Researcher: A tryptophan on one strand marks this site on the ribosomal silencing factor RsfS from Verrucomicrobiota. The binder is a nanobody, numbered sequentially rather than by an antibody scheme.

Target: MKKPSGLALAKLCREISLDKKALNPVIIDLRNIASMTDYFVIVSAQSEPQLKAIANALEKTLKDDHGVRPIATDGFPASQWIVVDYGDVLVHIFHETKRKMYALEELWGDAPVIA

Starting nanobody: QVQLVESGGGLVQAGGSLRLSCAASGFTASLYIMWWYRQAPGKEREWVAAIMNLRDRTWYADSVKGRFTISRDNAKNTVYLQMNSLKPEDTAVYYCNVLFSDDRGDLYQYWGQGTQVTVSA

Structure prediction before any mutation:
């Protein structure tokens, strides 16, 4: 099986996040509006340690099991927002309070949402 | 405190160009996304373009793709919207908005006051 990319990678990121108890995952299809990104994966965490645990699980599992590494990460050290950039997939991990407040997935308007 | 000040709006004829600026002050960030939004009279506010400082990723609404370009100058703490081939339907108040993480990891959002763009037929 080849390295996952695109929607398959986005779905895998969602699954790994859910294994770490992430809340309210959303995949947003940006292929019609983004210049360099095909999908967002947006998840919530209830604490800073959980945000870090989700980010670490993504990096470890994708690296160990699929040979996929992020191009960049940001949002460390203590953070209410972590980004893991896989190129065609960006994973956003928000503290749930801030996600509700800012509604990041709604900022792109009409982009299709994949539950 | 953080302040966002938009400038560069005005009256222009269809086919013309304008460059909007959003200058941020009191703003120190490791990670941010900045948007341009617009709101025409009687319409809901809609997003137009966005830029993220992580690898300068950009996004554009379908209605402006190919005509508008968002960019940033980190040294001046300013984000720009170059608007070309303007159409009357681009007439609106344009706002900038930033979501950022400060150096302590706290997440904030701020809106500017807006700048009027009017495109005559």
């Amino acid at each position: 099986m080849k390295k996952p990319s695109g929607l398959a990678l986005a779905k895998l990121c969602r699954e790994i996040s859910l294994d770490k108890k992430a809340l309210n995952p959303v995949i947003i299809d940006l292929r019609n509006i983004a210049s360099m990104t095909d999908y967002f994966v947006i998840v919530s965490a209830q604490s800073e340690p959980q945000l870090k645990a989700i980010a670490n699980a993504l990096e470890k599992t994708l690296k160990d099991d699929h040979g996929v590494r992020p191009i960049a990460t940001d949002g460390f050290p203590a953070s209410q927002w972590i980004v893991v950039d896989y190129g065609d997939v960006l994973v956003h991990i928000f503290h749930e309070t801030k996600r509700k407040m800012y509604a990041l997935e709604e900022l792109w308007g009409d982009a299709p949402v994949i539950a | 405190q953080v302040q966002l000040v938009e400038s560069g709006g005005g009256l222009v004829q269809a086919g013309g160009s304008l460059r909007l600026s959003c200058a941020a002050s009191g703003f120190t960030a490791s990670l941010y996304i900045m948007w341009w939004y617009r709101q025409a009279p009687g319409k809901e506010r809609e997003w137009v373009a966005a830029i993220m400082n992580l690898r300068d990723r950009t996004w554009y609404a379908d209605s402006v793709k190919g005509r508008f370009t968002i960019s940033r100058d980190n040294a001046k703490n300013t984000v720009y919207l170059q608007m070309n081939s303007l159409k009357p339907e681009d007439t609106a108040v344009y706002y900038c908005n930033v979501l950022f993480s400060d150096d302590r990891g706290d997440l904030y959002q701020y809106w500017g006051q807006g700048t009027q763009v009017t495109v005559s037929a």

Modeller: That tryptophan is the target's Trp81. All structures and outcomes here are computed, and none has been checked by experiment. Each variant is compared with the template, the best design so far.

Researcher: What about L31I with R55K? The binder's Leu31, in CDR1, rests on the target's Asp74, Trp81 and Val83, while its CDR2 Arg55 touches Ile71 and Ala72 and pairs with Asp85.

Modeller: Together they are predicted to weaken binding sharply, leaving no reliable pose. Isoleucine branches closer to the backbone and lysine offers fewer hydrogen bonds, so either could be responsible.

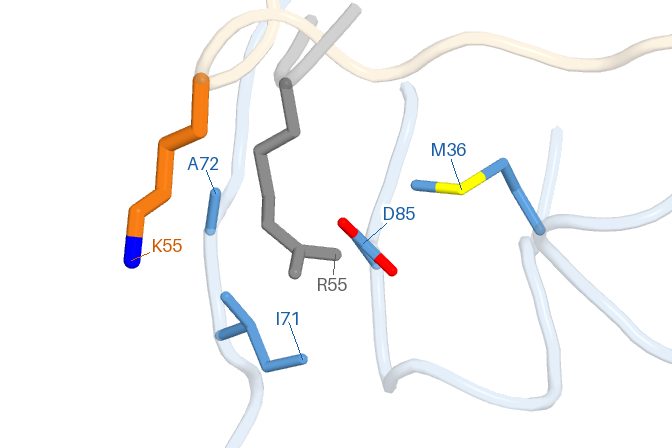
R55K near the target's Ile71, Ala72 and Asp85, with the old side chain gray, the new one orange and target residues blue. Each close-up shows one of several predicted models, with close polar atoms joined by dashes; a bond that most other predictions lack is treated as absent in the text.

Researcher: And S30A with L107F? Binder Ser30 grazes the target's Asp74. Binder Leu107, in CDR3, lies against Gln80, Trp81, Phe94, Lys98 and Tyr102, and its backbone hydrogen-bonds to Gln80, Lys98 and Tyr102.

Modeller: Computed binding drops steeply, and the placement becomes uncertain. The ring may crowd leucine's pocket, though S30A could contribute.

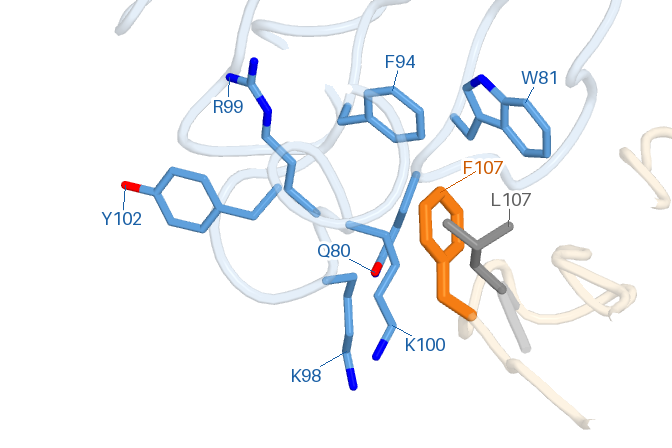
L107F among the target's Gln80, Trp81, Phe94, Lys98 and Tyr102.

Researcher: How does M52S fare? The binder's Met52, in CDR2, covers the target's Trp81 and Val83.

Modeller: It is predicted to be strongly deleterious, with no dependable pose. Small, polar serine probably leaves that hydrophobic surface uncovered.

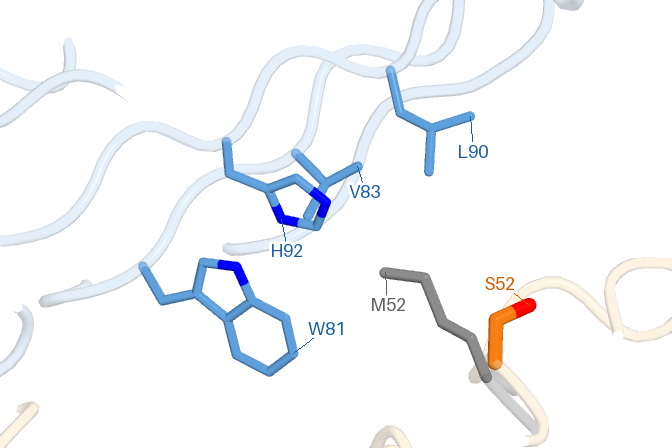
M52S, overlaid on the template's pose, beside the target's Trp81, Val83, Leu90 and His92.

Researcher: What does L107E do, where the binder's leucine meets the target's aromatic rings and Lys98?

Modeller: This variant is predicted to bind far worse and finds no convincing position. Burying a charge among those rings probably costs more than Lys98 could repay.

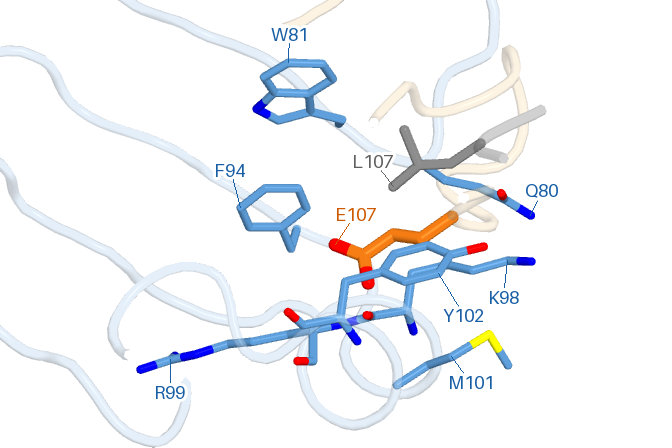
L107E, overlaid on the template's pose, near the target's Trp81, Phe94, Lys98 and Tyr102.

Researcher: And L99K? The binder's Leu99, in CDR3, nestles against the target's Trp81, Phe94 and Tyr102.

Modeller: Computed binding goes down a long way, and the complex is poorly defined. Lysine's charged tip likely suits this aromatic cluster badly.

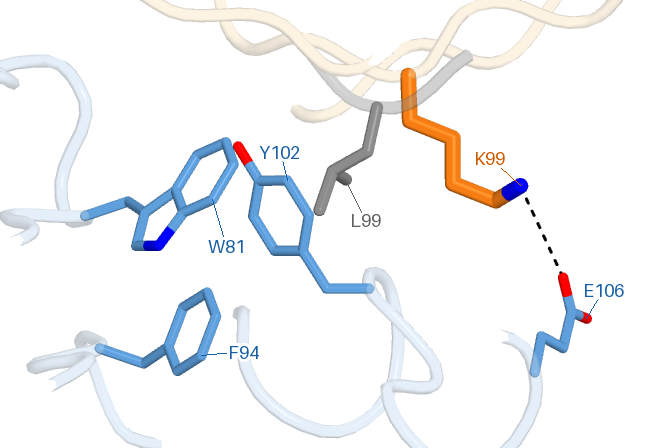
L99K beside the target's Trp81, Phe94, Tyr102 and Glu106.

Researcher: What about G105S with L107Y? Binder Gly105 skims the target's Ala78, Ser79 and Gln80, while binder Leu107 fills the aromatic pocket.

Modeller: The pair is predicted to weaken binding greatly. Ser105 touches Gln80 and hydrogen-bonds to Glu48 and the Ala78 backbone, but Tyr107 keeps only the Lys98 contact and loses the backbone hydrogen bonds. Binder Leu99 also leaves Phe94. Tyrosine may be too bulky, although its effect isn't isolated.

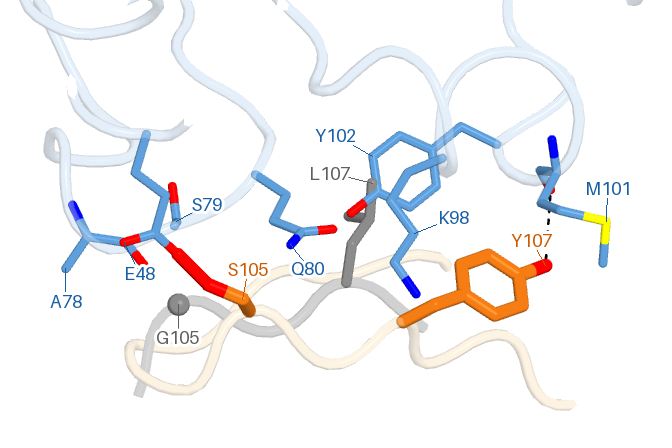
G105S and L107Y near the target's Glu48, Ala78, Gln80, Lys98 and Tyr102.

Researcher: And T58D with L107H? Binder Thr58, in CDR2, has no lasting target contact, and Leu107 occupies that same pocket.

Modeller: They are predicted to be highly deleterious, with no trustworthy pose. Histidine's polar ring plausibly fits poorly, but the added aspartate may matter too.

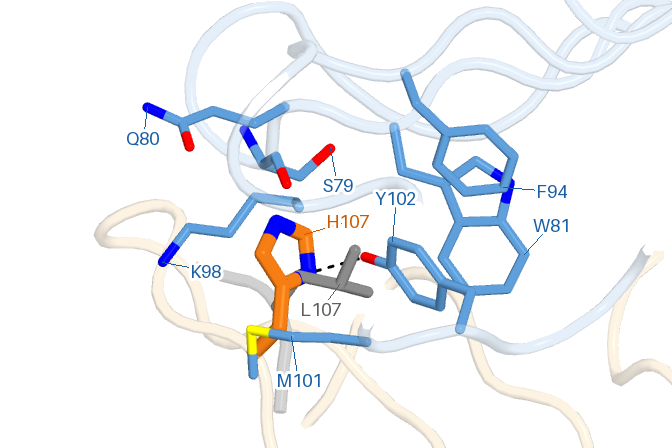
L107H among the target's Gln80, Trp81, Phe94, Lys98 and Tyr102.

Researcher: How about T58S with L99F? Binder Thr58 stays clear of the target, while Leu99 touches its Trp81, Phe94 and Tyr102.

Modeller: The variant is predicted to bind worse. Ser58 stays clear and Phe99 keeps leucine's partners, but binder Met52 loses Trp81, Arg57 loses Leu90, and Leu107 loses its backbone bond to Gln80. The larger ring may nudge the surfaces apart, if T58S isn't the cause.

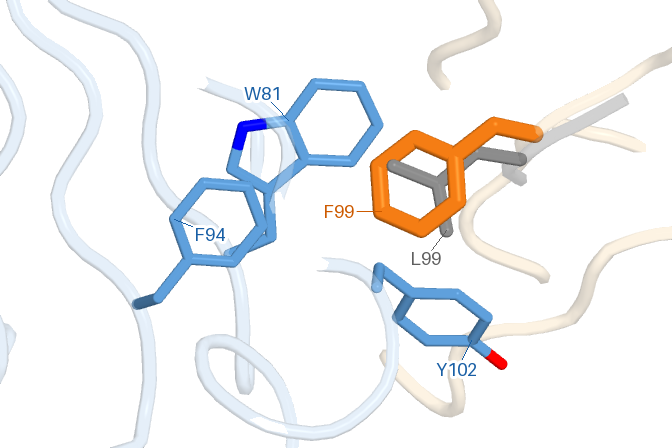
L99F against the target's Trp81, Phe94 and Tyr102.

Researcher: What of S101T with D106N, in CDR3? Binder Ser101 brushes the target's Trp81, and Asp106 brushes Gln80.

Modeller: They are predicted to strengthen binding, and both enter the template. Thr101 now leans on Trp81, while Asn106 remains peripheral. The extra methyl group may help, as may removing a negative charge.

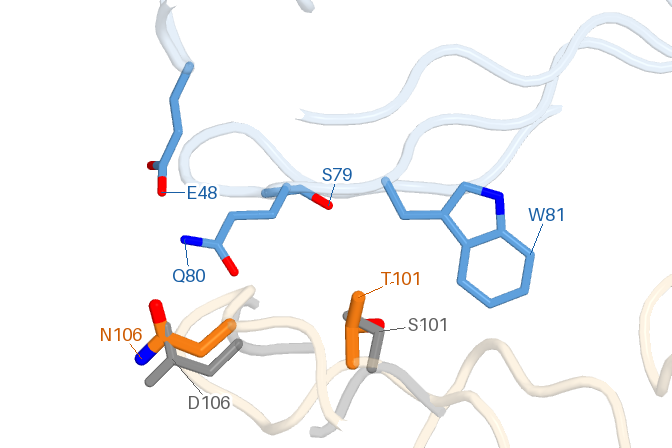
S101T and D106N near the target's Glu48, Ser79, Gln80 and Trp81.

Researcher: And L31I with Q109S? Binder Leu31 still contacts the target's Asp74, Trp81 and Val83. Binder Gln109 lies on Tyr102 and bonds to it through its backbone.

Modeller: Computed binding falls heavily, with no clear pose. Both variants carrying L31I fare badly, suggesting that leucine's shape matters, but serine could also uncover Tyr102.

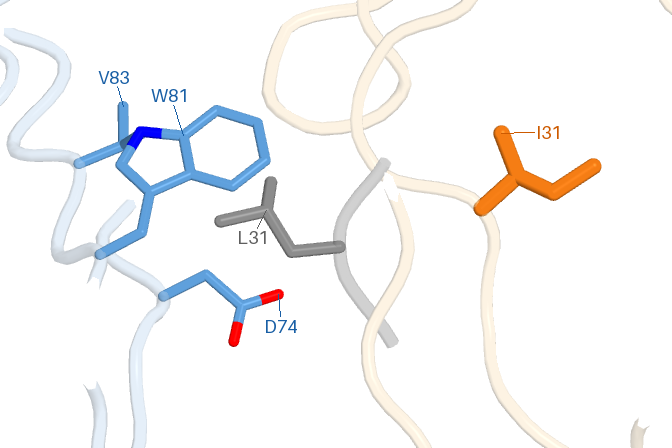
L31I, overlaid on the template's pose, beside the target's Asp74, Trp81 and Val83.

Researcher: What does S30R do? The binder's Ser30 only just reaches the target's Asp74.

Modeller: It is predicted to be beneficial and joins the template. Arg30 hydrogen-bonds to the backbone of the target's Ala78, which its greater length probably brings within reach.

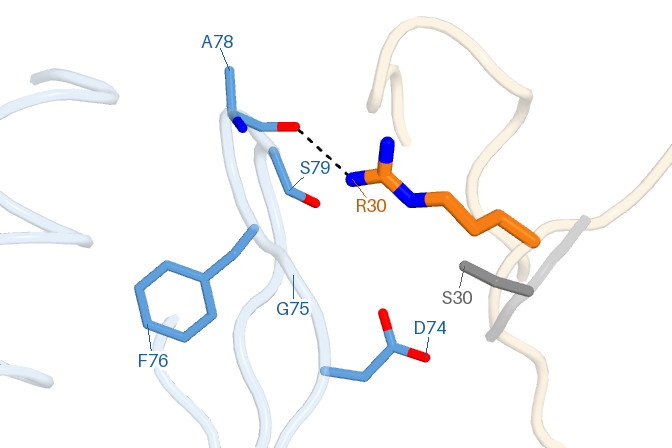
S30R near the target's Asp74, Phe76, Ala78 and Ser79.

Researcher: And R57I with Q109L? Binder Arg57, in CDR2, forms salt bridges with the target's Asp38 and Asp85 and bonds to the Gly87 backbone. Binder Gln109 rests on Tyr102.

Modeller: This variant is predicted to bind better and becomes the template. Ile57 gives up those polar links and sits against Thr37, while Leu109 stays on Tyr102. In the binder's framework, Tyr37 and Arg45 engage the target's Glu106, and Trp47 replaces Tyr37 in bonding to the backbone of the target's Leu107. Binder Arg30 loses its Ala78 bond, and Trp35 leaves Trp108. The nanobody seems to resettle, and neither mutation can take sole credit.

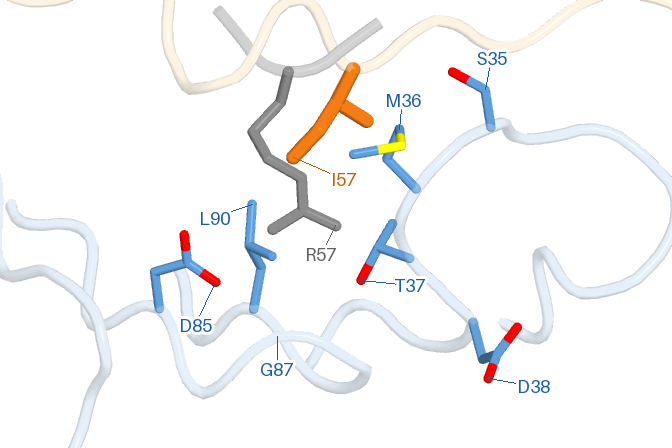
R57I near the target's Thr37, Asp38, Asp85 and Gly87.

Researcher: What about L31D, where the binder's leucine meets the target's Asp74, Trp81 and Val83?

Modeller: It is predicted to weaken binding severely, leaving the pose unresolved. Aspartate likely sacrifices hydrophobic contact and repels Asp74.

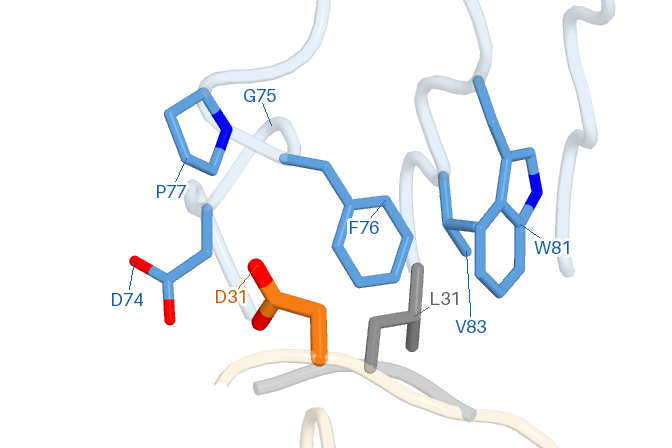
L31D beside the target's Asp74, Trp81 and Val83.

Researcher: And I57V? The binder's Ile57 touches the target's Thr37.

Modeller: That is predicted to be neutral, so the template keeps isoleucine. Valine still reaches Thr37, which may be enough, although some contacts elsewhere lapse, including binder Met52's with Val83.

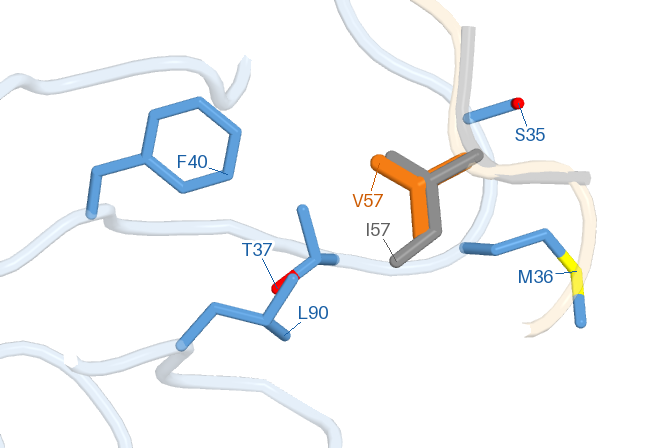
I57V near the target's Ser35, Met36, Thr37 and Phe40.

Researcher: How about I33P with L54I? Binder Ile33, in CDR1, contacts the target's Trp81 and Leu107, and binder Leu54, in CDR2, lies against Asp85.

Modeller: Computed binding goes down markedly, and no credible pose emerges. Proline could distort the backbone beside Trp81, though L54I may share the blame.

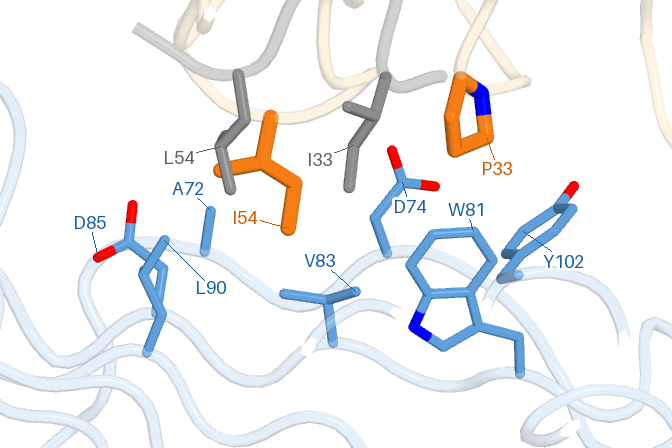
I33P and L54I near the target's Trp81, Val83 and Asp85.

Researcher: And Y32M with R104K? Binder Tyr32 grazes the target's Trp81, and Arg104 makes no persistent contact.

Modeller: Computed binding is about unchanged, and the template stands. Met32 skims Trp81 and Lys104 skims Ala78, so both are probably too peripheral to matter much.

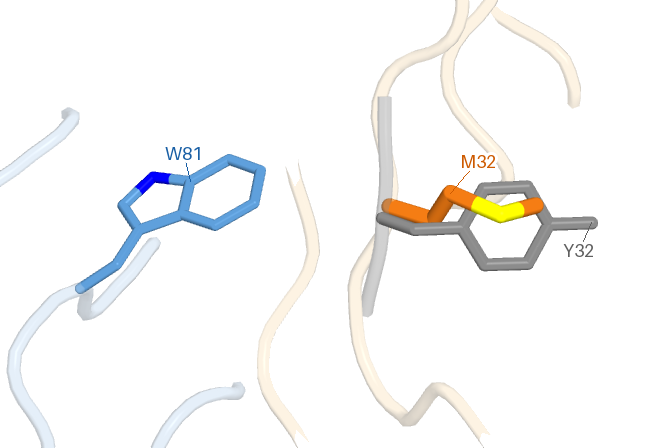
Y32M beside the target's Trp81.

Researcher: What does Y108F do? The binder's Tyr108 lightly touches the target's Tyr102.

Modeller: It is predicted to be neutral and isn't kept. Phenylalanine makes the same glancing contact, so the hydroxyl seems dispensable.

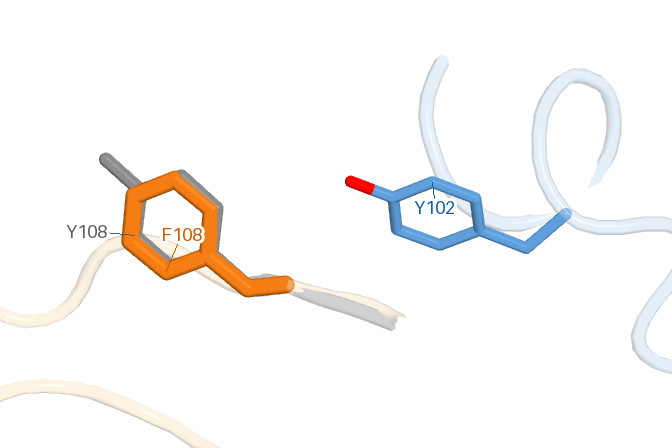
Y108F beside the target's Tyr102.

Researcher: Which design comes out best?

Modeller: The one carrying S30R, R57I, S101T, D106N and Q109L. It is predicted to bind far better than the starting nanobody, with a confidently modelled interface.

Best design: QVQLVESGGGLVQAGGSLRLSCAASGFTARLYIMWWYRQAPGKEREWVAAIMNLRDITWYADSVKGRFTISRDNAKNTVYLQMNSLKPEDTAVYYCNVLFTDDRGNLYLYWGQGTQVTVSA

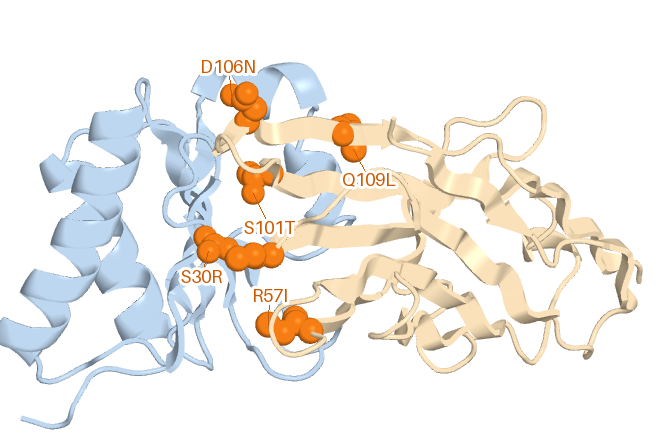
The final complex, with the target pale blue, the binder pale orange and side chains that differ from the start as orange spheres.

Researcher: So what does this target want?

Modeller: The predictions favor hydrophobic cover around the target's Trp81, Val83, Phe94 and Tyr102. On the binder, that means leucines at 31, 99 and 107, with Ile33 and Met52, and with the backbone at 107 placed to hydrogen-bond. Thr101 and Leu109 extend this cover, though each arrives with another mutation.

Around that core, the favored design has arginine at 30, a branched nonpolar residue at 57, Arg55 pairing with the target's Asp85, and framework Tyr37 and Arg45 meeting its Glu106. Binder positions 32, 104 and 108 tolerate the substitutions tried.

The predictions argue against charges at 31, 99 or 107 and a small polar residue at 52. Rings at 99 or 107, isoleucine at 31 and proline at 33 also look unfavorable, but that evidence comes only from paired mutations.